A binder at this site has to cover nonpolar side chains on helices and loops while accommodating the charged residues and polar backbone that lie among them. The target is an XRE-type DNA-binding protein from Gammaproteobacteria, and the binder is an antibody Fv. Every structure and every effect on binding reported here comes from computation, not experiment.

Target sequence: MNTQNIFELLTDDPVEYTLNSLKAKLAIALVELIREKGWTQTATAEQLQISQPRVSNLVRGKLDKFSIDALLSMLVRTGYKIDSTFDPSNSSIPLTMEVKKGR

Starting design: VH: EVQLVQSGAEVKKPGASVKVSCKASGYTIYISANHWVRQAPGQGLEWIGYIFPFVSKTTYRRKFQGRVTMTADTSTSTVYMELSSLRSEDTAVYYCARHNFLSPGLPLDYWGQGTLVTVSS VL: DVQVTQSPSSLSASVGDRVTITCRSSQSDEPWKAFATFSWYLHKPGKAPQLLIYERSKRASGVPDRFSGSGSGTDFTLTISSLQPEDFATYYCQQSHYSSSTFGQGTKVEIK

Backbone model:
């Protein structure tokens, strides 16, 4: 199986680059939360509701093992909120989405 | 507070190598893109490349490919840039700079103080 | 490689003047707006460069509101609405695409 990091496969394909960059940012938010909380690998697996091997893949940046849906789900489980606004009259910024910590 | 402290000035002969260090505090280098930029005397800023340890990515500007190596030691929170086969035109102040990938659109928000590398016979 | 050309390369101005600096990229940012950033830096001799503007028009933290950025496509502009004594410096634009980056050659703003 391919063991290369997802960023080693990046090309000038704007779709692939956009999705990989978003995955990295979502994964980094989770890694920073784990560090901030001081969770062990076992505690992290419980909080994120994933197996310990998947925790290892996450913290080592093996992002080809994760979908954007999975990363967002883990963020929501740990208390992040996704707020979105759609304004079709704003021709330059018709849609915004914010991933932010809850109260 | 974010701070980047670089190693001291170096004098080298043509054909030698130089390794500049950049010790970071106030942020985690593992999850940041760590850039190097230089300025030759009387010249503008020139981007050299970056290292992004979390995803094991290094990217170098084409003119430096094959002569530059960037590494990170997360245990000491230190990033390194090594430039080999030095020439007189490599005389410059070398800066390290942080790009926090989580910050929206902030390309290089914190910079080291710079390291003068002089290449002379 | 993307080339970025700044204009002018130098200018002389007095305190209180409106100053405009332009960057032109050899490659439009329209097809890759989500991947490209365009930013402006201030650099004084003996000091590290300082970020002023990012994402074309957003001011970095602590940057006074006299600094503004605008533009899209190939043409980008930094405006200083009322030049102050601390603003005499060299200004650089930067365009980043994918995993690479290019600085303009710089604009030196000198006291008249």
């Amino acid at each position: 199986m391919n063991t290369q990091n997802i960023f080693e496969l990046l090309t000038d394909d704007p779709v692939e680059y956009t999705l990989n960059s978003l995955k990295a940012k979502l994964a980094i938010a989770l890694v920073e939360l784990i560090r901030e909380k001081g969770w062990t690998q076992t505690a992290t697996a419980e909080q994120l509701q994933i197996s310990q091997p998947r925790v290892s893949n996450l913290v080592r940046g093996k992002l080809d093992k994760f979908s954007i849906d999975a990363l967002l789900s883990m963020l929501v489980r740990t208390g992040y909120k996704i707020d979105s606004t759609f304004d079709p009259s704003n021709s330059s910024i018709p849609l915004t989405m914010e991933v932010k910590k809850g109260r | 507070e974010v701070q980047l402290v670089q190693s001291g000035a170096e004098v080298k002969k043509p054909g030698a190598s130089v390794k500049v260090s950049c010790k970071a505090s106030g942020y985690t280098i593992y999850i940041s893109a760590n850039h190097w930029v230089r300025q030759a005397p009387g010249q503008g800023l020139e981007w050299i490349g970056y290292i992004f340890p979390f995803v094991s990515k290094t990217t170098y500007r084409r003119k430096f490919q094959g002569r530059v190596t960037m590494t990170a030691d997360t245990s000491t929170s230190t990033v390194y840039m090594e430039l080999s086969s030095l020439r007189s035109e490599d005389t410059a102040v070398y800066y390290c700079a942080r790009h926090n990938f989580l910050s929206p659109g902030l390309p290089l928000d914190y910079w080291g103080q710079g390291t003068l590398v002089t290449v002379s016979s | 490689d993307v080339q970025v050309t700044q204009s002018p390369s130098s200018l002389s101005a007095s305190v209180g003047d409106r100053v405009t600096i332009t960057c032109r990229s050899s490659q439009s940012d329209e097809p890759w707006k989500a991947f490209a950033t365009f930013s402006w830096y201030l650099h004084k001799p003996g000091k590290a460069p300082q970020l002023l503007i990012y994402e074309r028009s957003k001011r970095a933290s602590g940057v006074p509101d006299r600094f503004s950025g605008s533009g899209s496509g190939t043409d980008f502009t930094l405006t200083i609405s009322s030049l102050q004594p601390e603003d005499f410096a060299t200004y650089y634009c930067q365009q980043s695409h994918y995993s690479s980056s290019t600085f303009g050659q710089g604009t030196k703003v000198e006291i008249k």

Binder residues are marked heavy or light, and unmarked residues belong to the target. Numbering runs sequentially along each chain and follows no antibody convention. Each variant is made from, and compared with, the baseline, meaning the best design so far.

The first substitution, heavy F52I, replaces a CDR-H2 ring that rests against the target's F7 and I28. Computed binding goes down sharply, and the variant cannot be placed reliably on the target. A shorter, branched side chain probably cannot cover the same nonpolar surface as the ring.

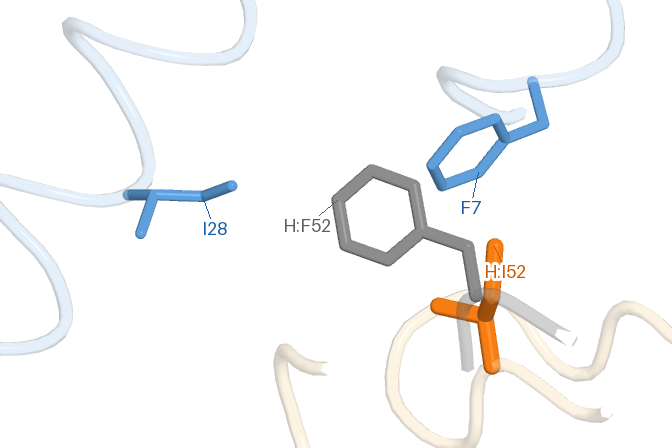
Heavy F52I beside F7 and I28, with the old side chain in gray, the new one in orange and target residues in blue. The close-ups each come from a single predicted structure, whose polar contacts are dashed; only those that persist from model to model count as bonds in the text.

Heavy T28A removes the hydroxyl from a CDR-H1 residue that only grazes E32 and R35. The variant underperforms in silico and yields no dependable binding geometry. A small polar group may suit these charged neighbors, although such faint contacts explain little.

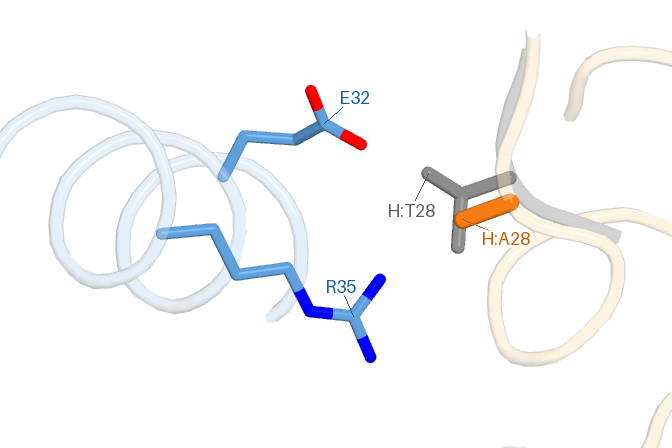
Heavy T28A with target residues E32 and R35.

Heavy F54Q is paired with light Y98E. Heavy F54, in CDR-H2, sits among A27, I28, V31, V59, G61 and L63, while light Y98, in CDR-L3, touches D12 and forms a backbone hydrogen bond with Y17. The pair is predicted to destabilize the complex severely, leaving its arrangement uncertain. Putting an amide in a largely nonpolar pocket is a plausible cause, but the new glutamate may also contribute.

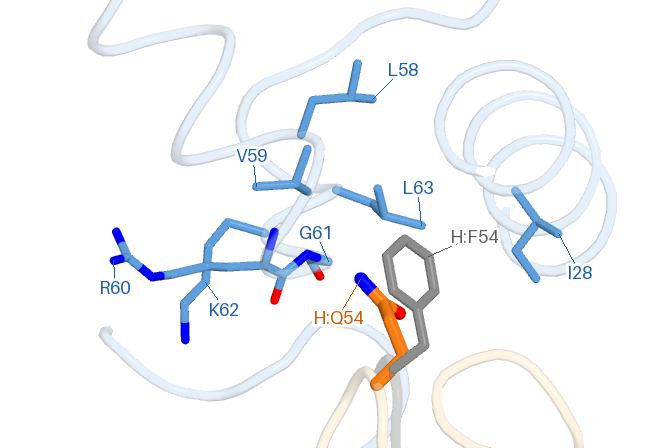
Heavy F54Q, overlaid on the earlier pose, with I28 and the stretch from L58 to L63.

The next variant combines heavy A33L, at a CDR-H1 position with no persistent target contact, and heavy F54Y, in that same pocket. Computed binding goes up, and both substitutions enter the baseline. The binder shifts, and heavy Y54 keeps the pocket contacts, adds R60 and hydrogen-bonds to the backbone of L58. Heavy L33 still makes no lasting contact. A ring that also satisfies a backbone polar group is the likelier source of the gain, but the two effects are not separated.

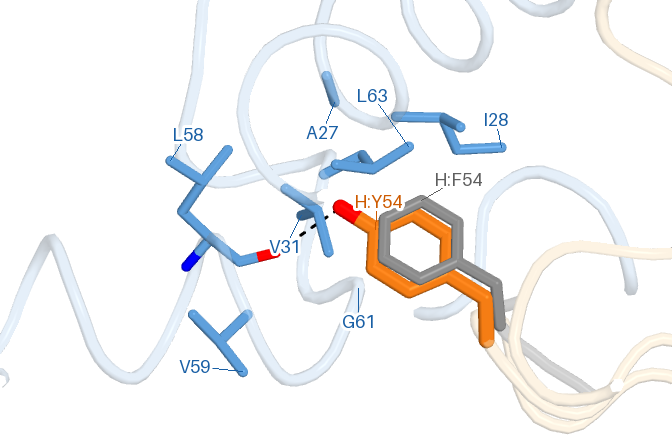
Heavy F54Y among A27, I28, V31, L58, V59, G61 and L63.

In CDR-H3, heavy F101W enlarges a ring that contacts A24, K25 and I28. This variant underperforms the baseline in silico. The tryptophan trades A24 for F7, light Y98 gains L10, and light F35 loses T18. The added bulk may disturb the fit of neighboring loops.

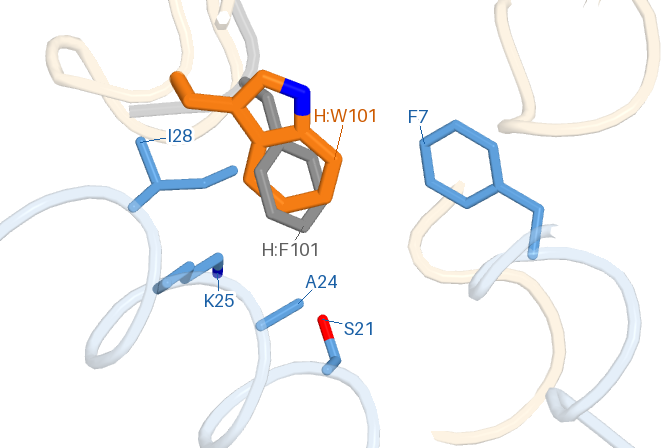
Heavy F101W with F7, S21, A24, K25 and I28.

Heavy Y54S keeps a hydroxyl but removes the ring from the residue that fills the pocket and bonds to the L58 backbone. Computed binding falls steeply, and no trustworthy pose emerges. Serine is presumably too short either to fill the space or to carry its hydroxyl to L58.

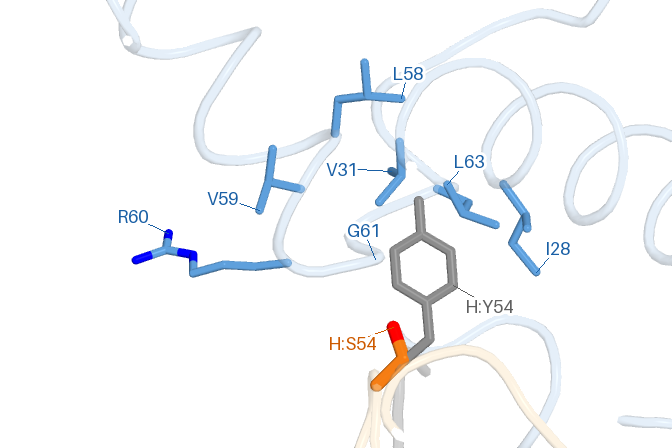
Heavy Y54S, overlaid on the earlier pose, with target residues including I28, V31, L58 and L63.

Heavy Y30W alters the CDR-H1 tyrosine that hydrogen-bonds to the backbone of V59. The substitution is predicted to destabilize the complex greatly, and the binder's placement becomes unclear. The wider indole lacks the phenolic hydroxyl and probably cannot reproduce that bond.

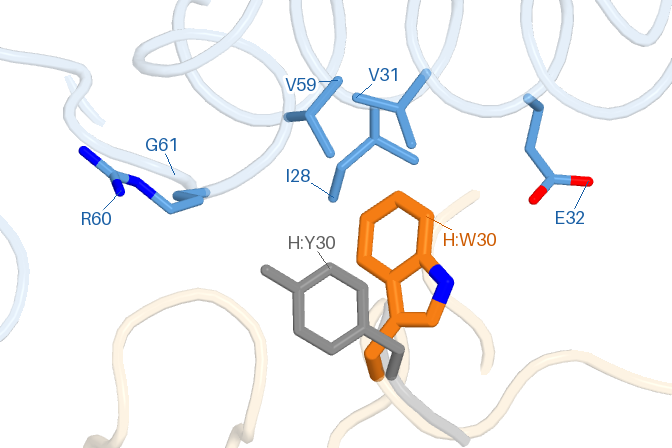
Heavy Y30W, overlaid on the earlier pose, with I28, V31, E32 and V59 to G61.

Heavy F101M puts a flexible chain in place of the ring lying against A24, K25 and I28. Computed binding is essentially unchanged, so the baseline keeps phenylalanine. Methionine retains K25 and I28, heavy L102 picks up A29, and light W32 loses P14. Aromaticity appears dispensable at this position.

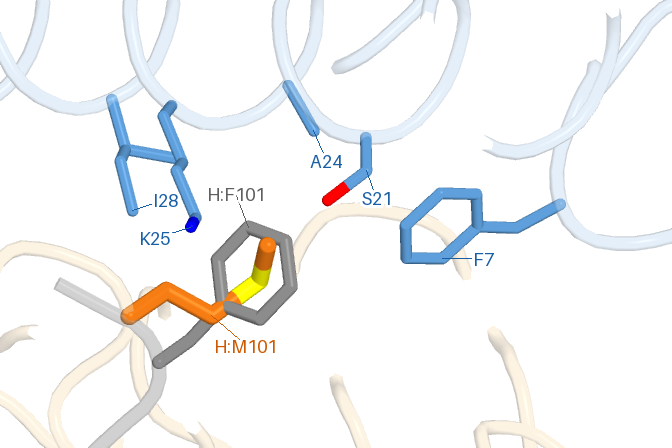
Heavy F101M with F7, S21, A24, K25 and I28.

Heavy Y30I and light F35Y together change the residue bonded to the V59 backbone and a CDR-L1 ring that touches Y17 and T18. In silico, the variant underperforms. Heavy I30 has no stable contact, light Y35 keeps only Y17, and heavy Y54 loses R60. Either the missing hydrogen bond or the reduced packing could be responsible.

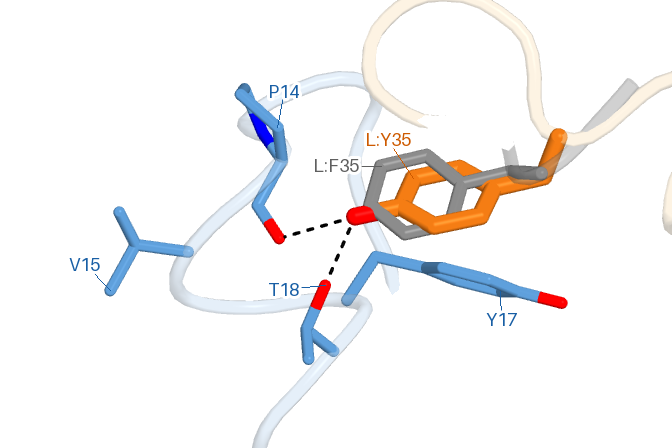
Light F35Y with P14, V15, Y17 and T18.

Heavy F101L exchanges the ring on A24, K25 and I28 for a branched aliphatic group. It is predicted to stabilize the complex and is carried forward. Leucine itself touches only I28, but heavy I31 gains V31 and heavy L102 gains E32. Taken with the tryptophan and methionine results, this suggests that a compact side chain lets the surrounding residues settle against the target helix.

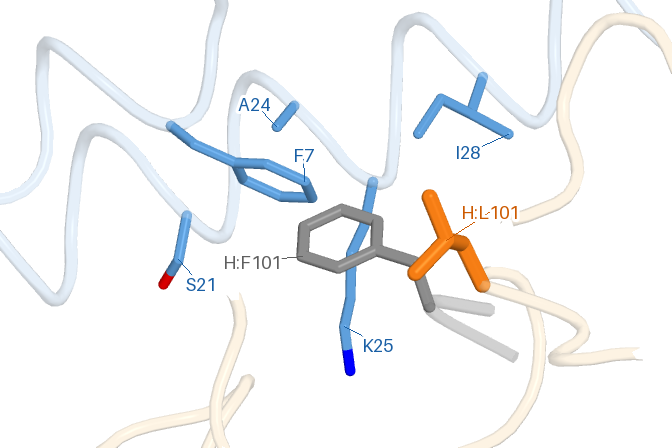
Heavy F101L with F7, S21, A24, K25 and I28.

Heavy Y54T replaces the tyrosine that now contacts I28, V31, V59, R60 and G61 and bonds to the L58 backbone. The variant underperforms by a wide margin in silico, with no well-defined pose. Like serine, threonine seems to offer a hydroxyl without the necessary reach or bulk.

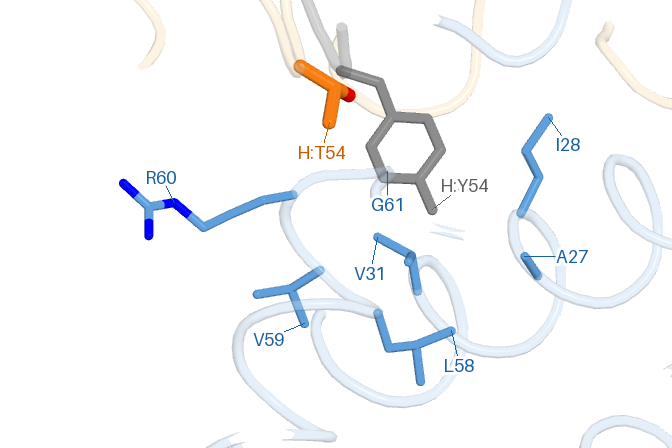
Heavy Y54T, overlaid on the earlier pose, with A27, I28, V31 and L58 to G61.

Heavy K57L removes the charge from a CDR-H2 residue that only brushes N5. Computed binding rises, making this variant the baseline. The leucine lies against F7, while heavy Y54 gives up its contact with R60. The target's N-terminal segment is rich in hydrophobic residues and probably suits leucine better than a lysine that is costly to remove from water.

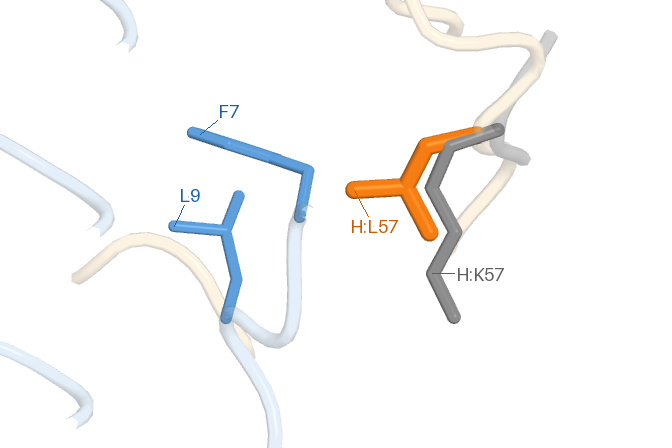
Heavy K57L with F7 and L9, the earlier binder overlaid on the new pose.

Light Y98P changes the CDR-L3 residue that meets Y17 through both packing and a backbone hydrogen bond. The variant outperforms in silico and becomes the baseline. Proline stays against Y17 without the hydrogen bond, and the pose changes. Heavy F52 gains L9 and heavy L57 gains L10 as both leave F7, while light P31 reaches D12 and light W32 leaves P14. The benefit may come from this broader repacking, perhaps helped by a stiffer loop.

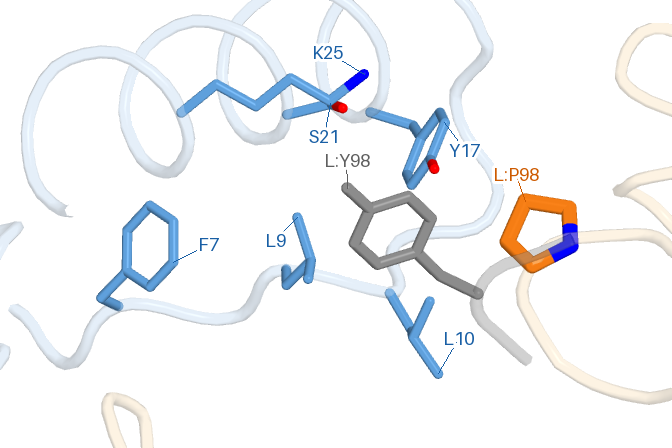
Light Y98P with F7, L9, L10, Y17, S21 and K25.

Light W32L shrinks a CDR-L1 side chain that spans L10, T11 and Y17 in this baseline. Computed binding drops sharply. The leucine makes no sustained contact and the binder moves: heavy L57 trades L10 for I6, heavy F52 loses L9, and light P31 loses D12. The broad indole appears to help hold the target's N-terminal segment in register.

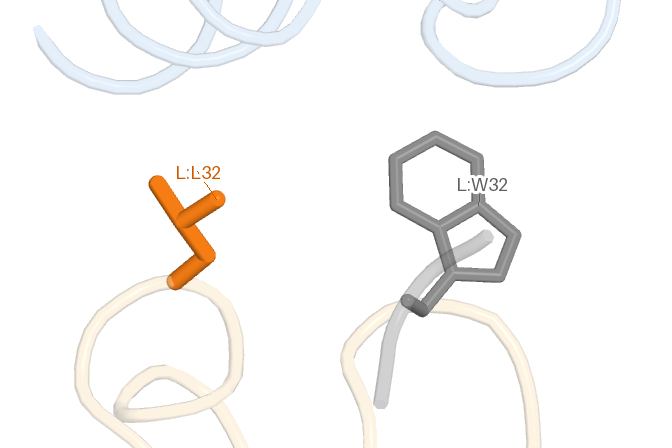
Light W32L, the earlier binder overlaid on the new pose, with no target residue near enough to draw.

Light W32H tries a smaller, more polar ring in place of the indole on L10, T11 and Y17. A large destabilization of the complex is predicted. Histidine does not hold the target, and in the shifted pose heavy L33, heavy F52 and heavy L57 gather on I6. Heavy F52 loses L9, heavy L102 loses A29, and light P31 loses D12. Aromatic character alone seems insufficient without tryptophan's large nonpolar face.

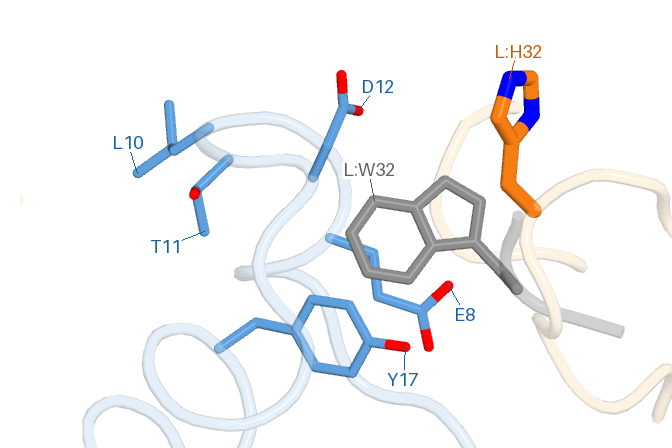
Light W32H with E8, L10, T11, D12 and Y17.

Heavy Y54N and light W32F replace both the pocket tyrosine bonded to L58 and the indole on L10, T11 and Y17. The variant underperforms severely in silico, and its contacts cannot be assigned with confidence. Losing the ring at heavy position 54 could suffice, judging from serine and threonine, so the effect of phenylalanine at light position 32 remains unknown.

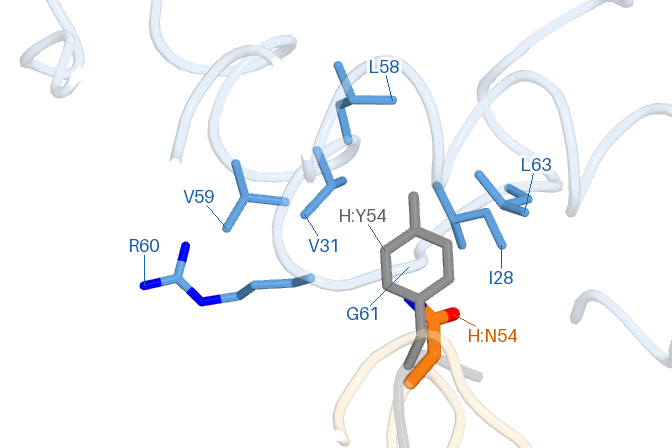
Heavy Y54N, overlaid on the earlier pose, with target residues including I28, V31, L58 and L63.

Heavy V55W enlarges a CDR-H2 residue whose partner is F7. Computed binding goes down. The tryptophan contacts N5, I6, F7 and G61 and hydrogen-bonds to the backbones of Q4 and G61. However, the binder shifts, heavy F52 trades L9 for F7, and heavy T28 loses the hydrogen bonds it makes to E32 and R35 in the baseline, merely resting against R35. These losses elsewhere apparently outweigh the local gains.

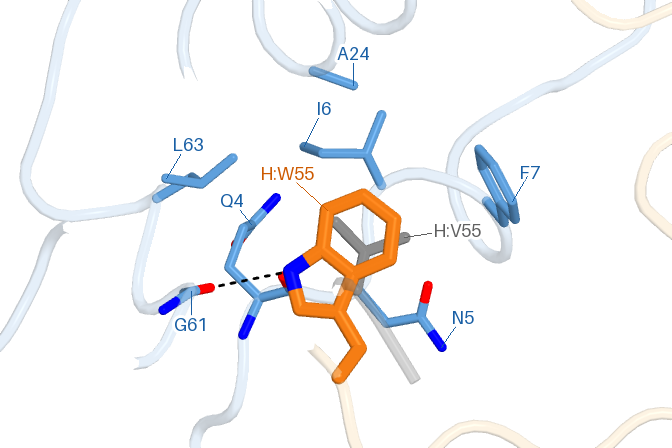
Heavy V55W with Q4 to F7, A24, G61 and L63.

Heavy Y30D and light W32Q change the tyrosine bonded to the V59 backbone and the tryptophan covering L10, T11 and Y17. Together they are predicted to destabilize the complex. Heavy D30 forms a salt bridge with R35 and heavy V55 gains L63, but light Q32 has no persistent contact, heavy T28 loses its bonds to E32 and R35, and heavy I31 loses V31. The aspartate may compete with heavy T28 for R35, although neither substitution's share can be isolated.

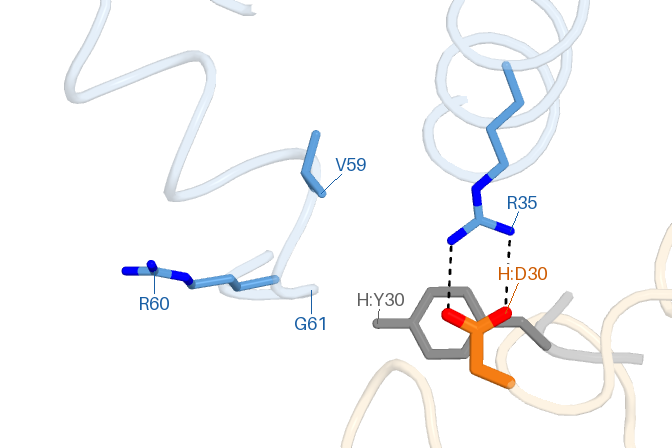
Heavy Y30D with R35, V59, R60 and G61.

The best design overall carries heavy A33L, heavy F54Y, heavy K57L, heavy F101L and light Y98P. It far outperforms the starting design in silico, and its interface is predicted with confidence.

Final design: VH: EVQLVQSGAEVKKPGASVKVSCKASGYTIYISLNHWVRQAPGQGLEWIGYIFPYVSLTTYRRKFQGRVTMTADTSTSTVYMELSSLRSEDTAVYYCARHNLLSPGLPLDYWGQGTLVTVSS VL: DVQVTQSPSSLSASVGDRVTITCRSSQSDEPWKAFATFSWYLHKPGKAPQLLIYERSKRASGVPDRFSGSGSGTDFTLTISSLQPEDFATYYCQQSHPSSSTFGQGTKVEIK

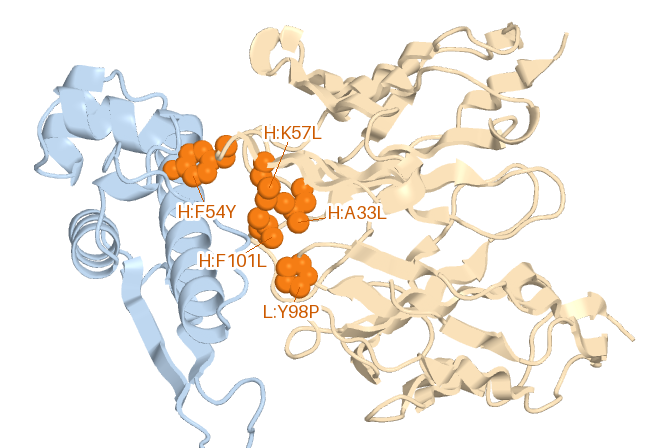
The final complex, with the target in pale blue, the binder in pale orange and side chains that differ from the start as orange spheres.

The predictions favor a binder with large aromatic anchors on both chains. Heavy position 54 needs a ring in the pocket lined by I28, V31, V59 and L63, where tyrosine also reaches the L58 backbone. Heavy F52 bridges L9 and I28, and light W32 covers L10, T11 and Y17. At the polar edge, the models favor keeping heavy Y30 for the V59 backbone and heavy T28 for E32 and R35.

Around these anchors, compact nonpolar side chains do best in silico: leucine at heavy 101 against I28, leucine at heavy 57 against L9 and L10, valine at heavy 55 against F7, and proline at light 98 against Y17. The changes to avoid are small polar residues at heavy 54, the smaller replacements tried singly at heavy 52 and light 32, and tryptophan at heavy 30, 55 or 101. Computed binding appears to depend more on how well the whole interface is seated than on how much of the target any one side chain touches.